An arginine stands out on the helical face of the anti-sigma factor antagonist from Actinoplanes, a positive charge beside a patch of isoleucine, valine and tyrosine. This face was the target for a nanobody. All structures and outcomes described here came from computation, with binding judged from modelled interfaces and never measured.

The target sequence was: MLPAPLWSAQVAAHDHTHTVTITGELDLHGADALRLLLIAELDTGDLSTVIADLADVTFLDSAALGALIRAYQHADDTGRQFLVRNPSRPVQRILEITGVNDILNPPADIKE

The starting nanobody, numbered sequentially along its chain, was: EVQLVESGGGLVQAGGSLRLSCVASGITIGKRFMAWYRQPPGNERDWVATIGGDRIQYADSVKGRFTVSRDNAKNTLYLQMNSLEPEDTATYYCWDLDDDIWGQGTLVTVSS

Co-folded model of the target and the binder:
Amino acid sequence: MLPAPLWSAQVAAHDHTHTVTITGELDLHGADALRLLLIAELDTGDLSTVIADLADVTFLDSAALGALIRAYQHADDTGRQFLVRNPSRPVQRILEITGVNDILNPPADIKE
Amino acid sequence: EVQLVESGGGLVQAGGSLRLSCVASGITIGKRFMAWYRQPPGNERDWVATIGGDRIQYADSVKGRFTVSRDNAKNTLYLQMNSLEPEDTATYYCWDLDDDIWGQGTLVTVSS
């Protein structure tokens, strides 16, 4: 029924941080797959941080936002860190008007 | 079935206070990301506040006047509204960001 996914992800590991670079449109149809991918990365043994890089994300709805939130909660529950970075202006606005920007995309620092 | 039911709305004079409740069933609110939104008559829905884990964020227009809290024993999210102004008149909605579930809303009317 559905065509090829409207989004893709690539993972790059640097020390104890895995960056998941996400490209495309994130909506209800991709939300479960996104959540499961992020949680699988968070469950990697030597890792302390997963960053979802949203620079190439062109669309984000409430279901996909829920996937990011679930990844954040999983990280918090397991002593790891989950962050989002580089949201486009439309995505940044969604994070701001839902009140989650300062939680998911805190000001950058050097997280060990 | 998962439901959120808001209550506590009503008519109040400017400068007064109200406490809204959002009782959840079918889920445990725990550390979930939950939010309060409001829709003034004839206007767009506005973000009021978000709680996730131990973090709470407020819209600038309500900071210092509104307080979000939750009581996990009662599975209830609260919005304490103080120093109410006529501009606070709206239907207030509770939102579970984790599962994208909304309540039906409770009307607050602040008279001059």
């Amino acid at each position: 029924m559905l065509p090829a996914p409207l989004w893709s992800a690539q993972v790059a590991a640097h020390d104890h941080t895995h960056t998941v670079t996400i490209t495309g449109e994130l909506d209800l149809h991709g939300a479960d797959a996104l959540r499961l991918l992020l949680i699988a990365e968070l469950d990697t043994g030597d890792l302390s941080t997963v960053i979802a890089d949203l620079a190439d994300v062109t669309f984000l709805d409430s279901a996909a936002l829920g996937a990011l939130i679930r990844a954040y909660q999983h990280a918090d529950d397991t002593g790891r860190q989950f962050l989002v970075r580089n949201p486009s202006r439309p995505v940044q606005r969604i994070l701001e008007i839902t009140g989650v920007n300062d939680i998911l995309n805190p000001p950058a620092d050097i997280k060990e | 079935e998962v439901q959120l039911v808001e209550s506590g709305g009503g008519l109040v004079q400017a400068g007064g206070s109200l406490r809204l409740s959002c009782v959840a069933s079918g889920i445990t609110i725990g550390k979930r990301f939950m939010a309060w939104y409001r829709q003034p008559p004839g206007n767009e829905r506005d973000w009021v506040a978000t709680i996730g884990g131990d973090r709470i964020q407020y819209a600038d227009s309500v900071k210092g006047r509104f307080t979000v809290s939750r009581d996990n024993a009662k599975n209830t999210l609260y919005l304490q509204m103080n120093s109410l102004e006529p501009e606070d008149t709206a239907t207030y909605y509770c939102w579970d960001l984790d599962d994208d579930i909304w309540g039906q809303g409770t009307l607050v009317t602040v008279s001059s």

In this first incumbent, F33 of CDR1 lay against the target's I69, Y72, Q73, V100 and I103. The nanobody's framework and CDR2 met the target's stretch from I97 to I103, while CDR3 reached across to its S62, I69, R70 and Q73.

The first candidate changed F to Y at position 33, and predicted binding was far weaker. The model could no longer place the nanobody reliably. Tyrosine adds only a hydroxyl, but the largely nonpolar patch that held phenylalanine may have offered it neither room nor a hydrogen-bond partner.

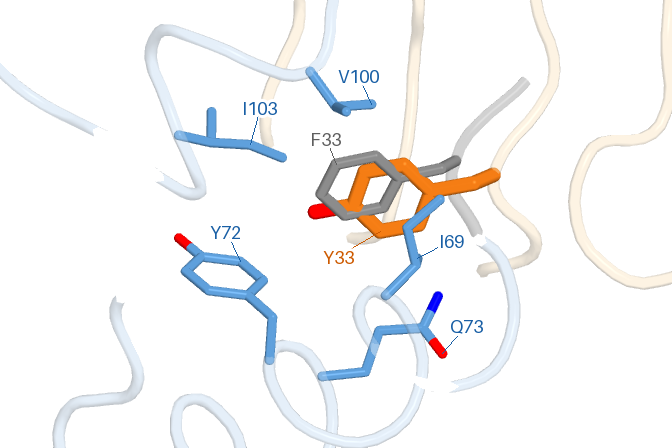
F to Y at position 33 near target I69, Y72, Q73, V100 and I103, with the old side chain gray, the new one orange and target residues blue. Each close-up shows one of several predicted models, with close polar atoms joined by dashes; some don't hold up in repeat predictions, and the text doesn't count them.

Combining F to V at position 33, R to F at position 55 and I to P at position 56 was predicted to impair binding severely. No dependable pose emerged. The changes removed the CDR1 ring, replaced a CDR2 arginine that had bonded to the backbone of target D102, and put a rigid proline next door. Their effects could not be separated.

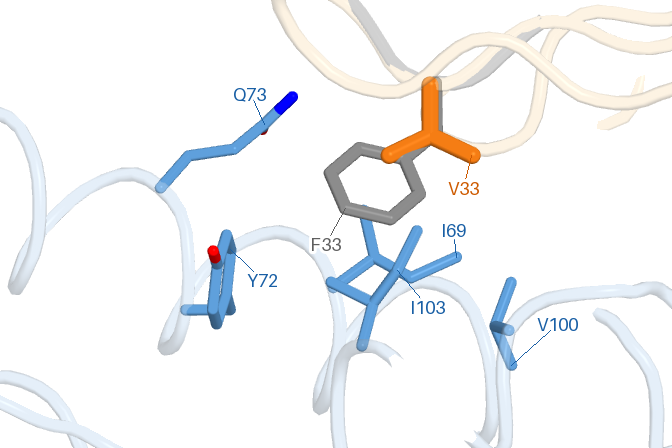
F to V at position 33, laid onto the incumbent's pose, with target I69, Y72, Q73, V100 and I103.

With D to E at position 99 in CDR3, predicted binding was weaker. The aspartate had formed a salt bridge with target R70, which glutamate only grazed, and the neighbouring D98 lost its hydrogen bond to target Q73. The charge was unchanged, so side-chain length apparently mattered too.

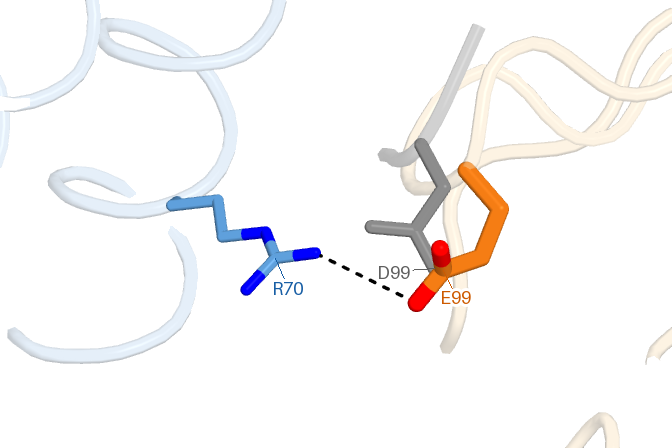
D to E at position 99, with target R70.

Changing D to F at position 98 also weakened predicted binding. The ring rested on target I69, R70 and Q73, and its backbone bonded to R70. However, the hydrogen bond to Q73 was gone, as was the contact between that glutamine and the nanobody's F33. The new packing seemed not to repay those losses.

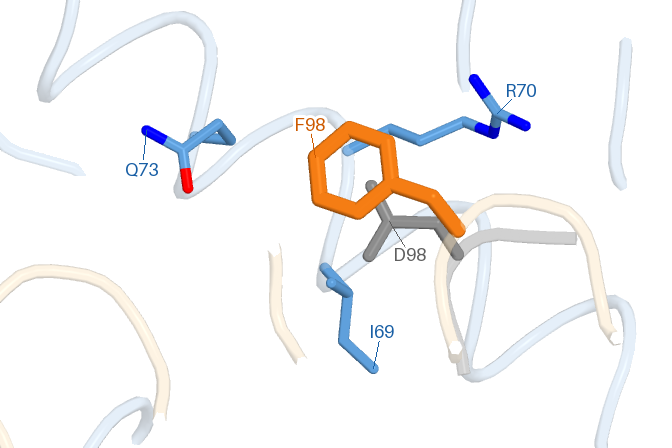
D to F at position 98, with target I69, R70 and Q73.

D to Y at position 99 was predicted to impair binding. Tyrosine found no lasting contact in place of the salt bridge to target R70. The flanking D98 and D100 also lost their hydrogen bonds to target Q73 and S62, suggesting that the bridge had steadied this part of CDR3.

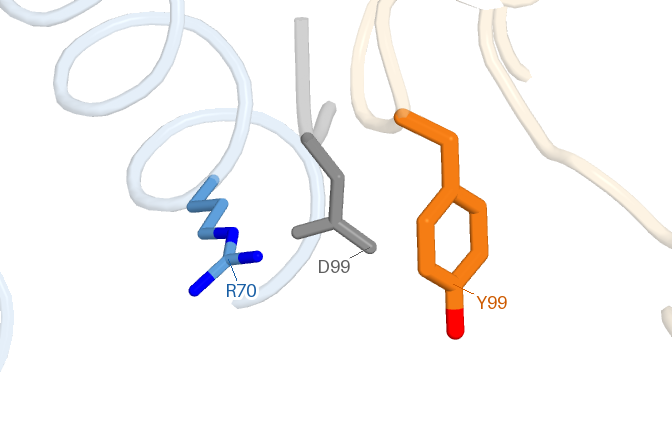
D to Y at position 99, with target R70.

The next candidate carried K to D at position 31, Q to F at position 57 and D to K at position 98. Its predicted binding was much weaker, and its placement uncertain. In the incumbent, these positions had supplied a salt bridge to target D76, packing on I103 and the bond to Q73. Both charge reversals could have introduced repulsion, near target D76 and R70 respectively, but neither was tested alone.

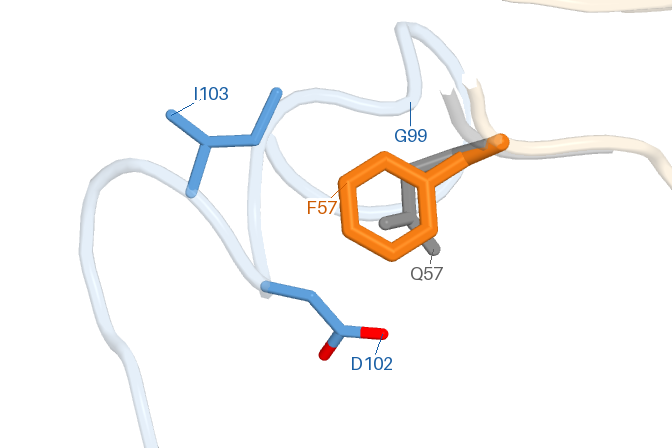
Q to F at position 57, laid onto the incumbent's pose, with target G99, D102 and I103.

Together, Q to K at position 57, L to D at position 97 and D to W at position 98 greatly weakened predicted binding. Charged groups replaced residues that had touched the target's nonpolar I103 and I69, and a bulky ring replaced the partner of its Q73. Without a trustworthy pose, no single cause could be identified.

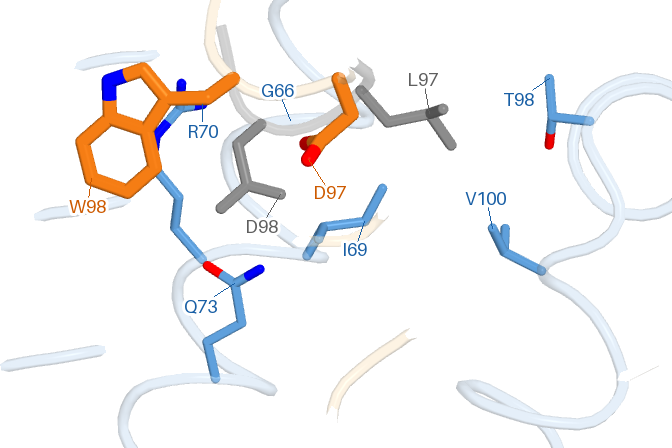
D to W at position 98 and L to D at position 97, with target G66, I69, R70, Q73, T98 and V100.

Predicted binding fell steeply with T to I at position 50, R to V at position 55 and D to E at position 100. The original residues had hydrogen-bonded to the backbones of target T98 and D102 and to target S62, respectively. Isoleucine and valine side chains cannot make such bonds, which may partly explain why the model found no convincing arrangement.

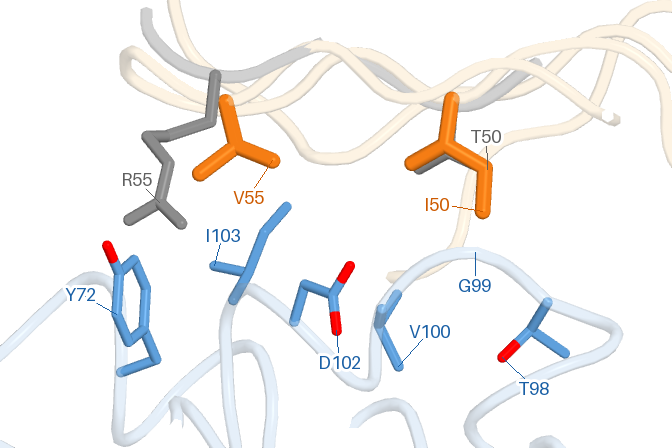
R to V at position 55 and T to I at position 50, laid onto the incumbent's pose, with target Y72, T98, G99, V100, D102 and I103.

L to F at position 97 gave weaker predicted binding. The larger side chain kept the contact with target I69 and added V100. Around it, W95 left target T98, D98 lost its bond to target Q73, and D99 lost its bridge to target R70. The ring seemed to gain its contact by displacing the rest of CDR3.

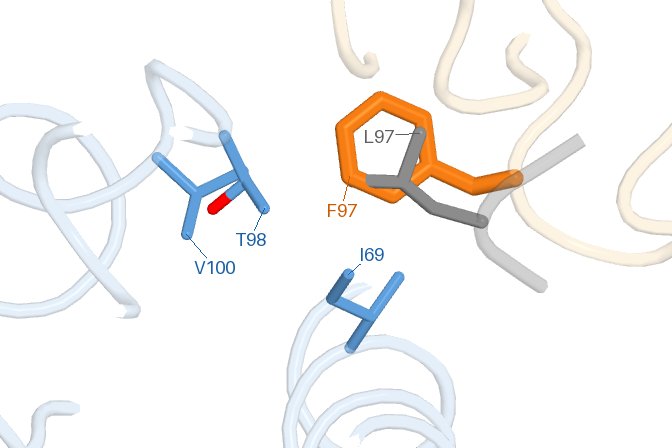
L to F at position 97, with target I69, T98 and V100.

A candidate with F to Y at position 33, L to F at position 97 and D to G at position 100 was predicted to bind far more weakly, with no settled pose. The first two changes had each been unfavorable alone. Glycine also removed the side chain that had bonded to target S62, though its share of the loss was unknown.

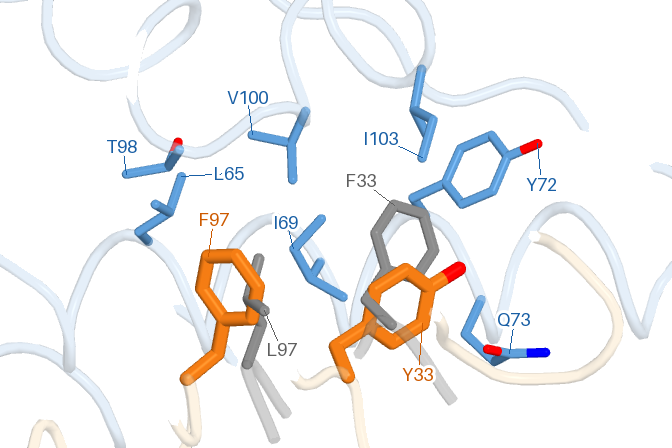
F to Y at position 33 and L to F at position 97, with target L65, I69, Y72, Q73, T98, V100 and I103.

F to R at position 33, D to S at position 99 and D to E at position 100 were jointly predicted to impair binding heavily. Again the placement was unreliable. A charge now stood where the ring had covered the nonpolar patch, and the acidic partner of target R70 was gone. Either could have contributed.

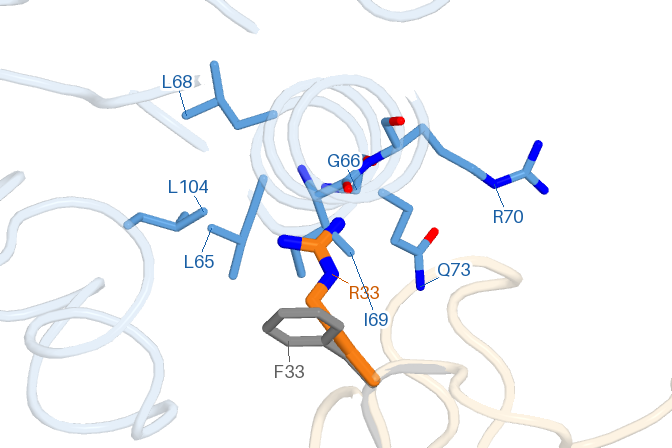
F to R at position 33, laid onto the incumbent's pose, with target L65, G66, L68, I69, R70, Q73 and L104.

F to M at position 33 made predicted binding far weaker. Methionine still touched target I69, Y72, V100 and I103, missing only Q73. That small difference hardly explained so large a loss, but a flexible chain may have filled the site less well than a flat, rigid ring.

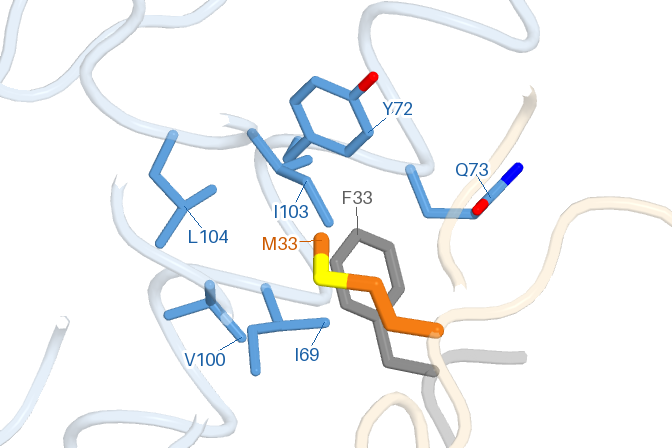
F to M at position 33, with target I69, Y72, Q73, V100, I103 and L104.

W to L at position 95 in CDR3 was predicted to improve binding. Tryptophan had lain against target S62 and T98, whereas leucine made no persistent contact. The nanobody's L97 shifted from target I69 to T98, and its D100 now packed against target S62. Removing bulk may have let the loop settle more comfortably. This candidate became the incumbent.

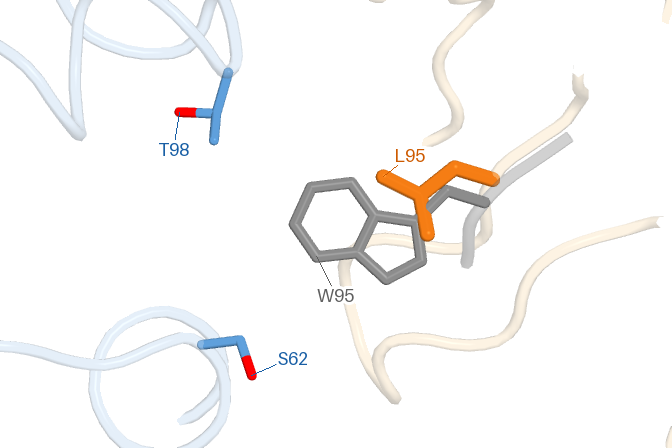
W to L at position 95, with target S62 and T98.

On that background, D to N at position 98 strengthened predicted binding. Asparagine kept the hydrogen bond to target Q73, and the backbone of the nanobody's K31 gained another to the same glutamine. A neutral amide of similar size, able both to donate and to accept hydrogen bonds, may have suited this spot better. The change was carried forward.

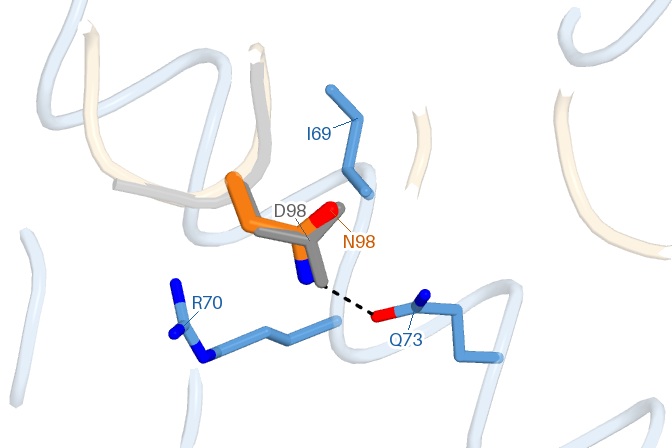
D to N at position 98, with target I69, R70 and Q73.

With R to F at position 55, Q to S at position 57 and D to S at position 100, predicted binding was stronger. In the incumbent, R55 had touched only target I103, but phenylalanine spread across G99, V100, D102 and I103. S57 gave up glutamine's packing on target D102 and I103 and bonded to the backbone of G99, while S100 kept the hydrogen bond to target S62. The ring and small hydroxyl groups plausibly fitted well together, although none could be credited individually. All three entered the incumbent.

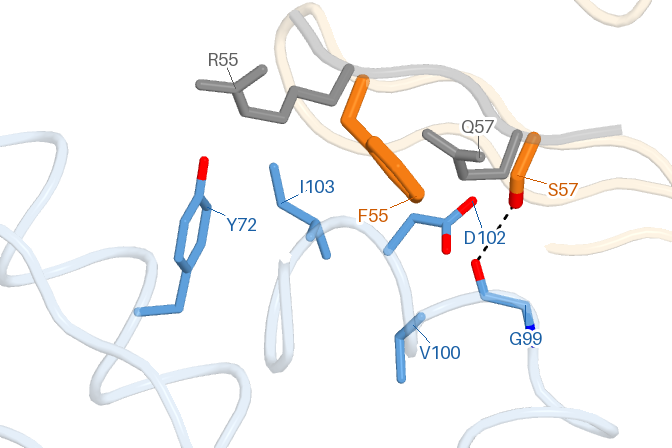
R to F at position 55 and Q to S at position 57, with target Y72, G99, V100, D102 and I103.

N to R at position 98 was predicted to impair binding sharply. Arginine lost the bond to target Q73 and lay against I69 and R70, probably repelling the latter. Elsewhere, the nanobody's K31 gained a salt bridge to target D76 and its R32 no longer sat near R70, but these shifts evidently did not compensate. Asparagine stayed.

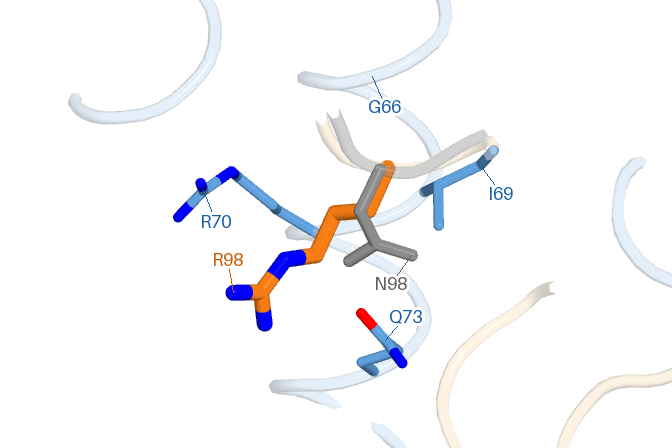
N to R at position 98, with target G66, I69, R70 and Q73.

The best design therefore combined F55, S57, L95, N98 and S100. Its interface was modelled with confidence, and its predicted binding was far stronger than that of the starting nanobody.

Its sequence was: EVQLVESGGGLVQAGGSLRLSCVASGITIGKRFMAWYRQPPGNERDWVATIGGDFISYADSVKGRFTVSRDNAKNTLYLQMNSLEPEDTATYYCLDLNDSIWGQGTLVTVSS

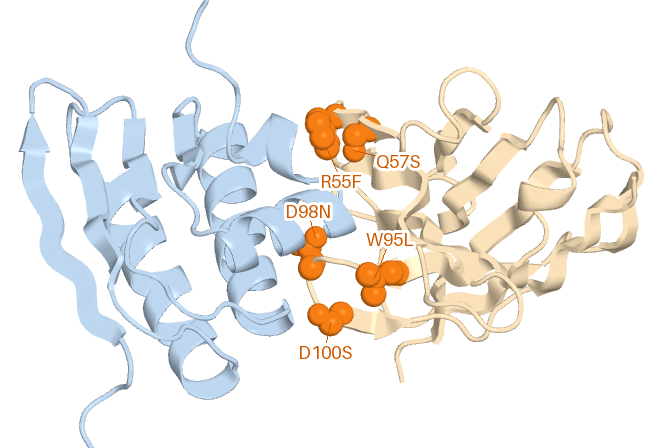
The final complex, with the target pale blue, the nanobody pale orange and side chains that differ from the start as orange spheres.

For this target, the predictions favored phenylalanine at nanobody position 33, covering the patch around target I69, Y72, V100 and I103. In CDR2 they favored a second phenylalanine at 55 together with serine at 57, adopted alongside serine at 100. Framework Y37 and W47, with T50, held the target's I97 to G99 throughout the accepted designs, and K31 paired with target D77 in the best one. CDR3 fared best with leucines at 95 and 97 and short polar side chains beyond them: asparagine at 98 for target Q73, aspartate at 99 for target R70, and serine at 100 for target S62. The predictions argued against replacing F33 even with close relatives, adding bulk at 97 through 99, or placing a positive charge at 98 beside the target's arginine.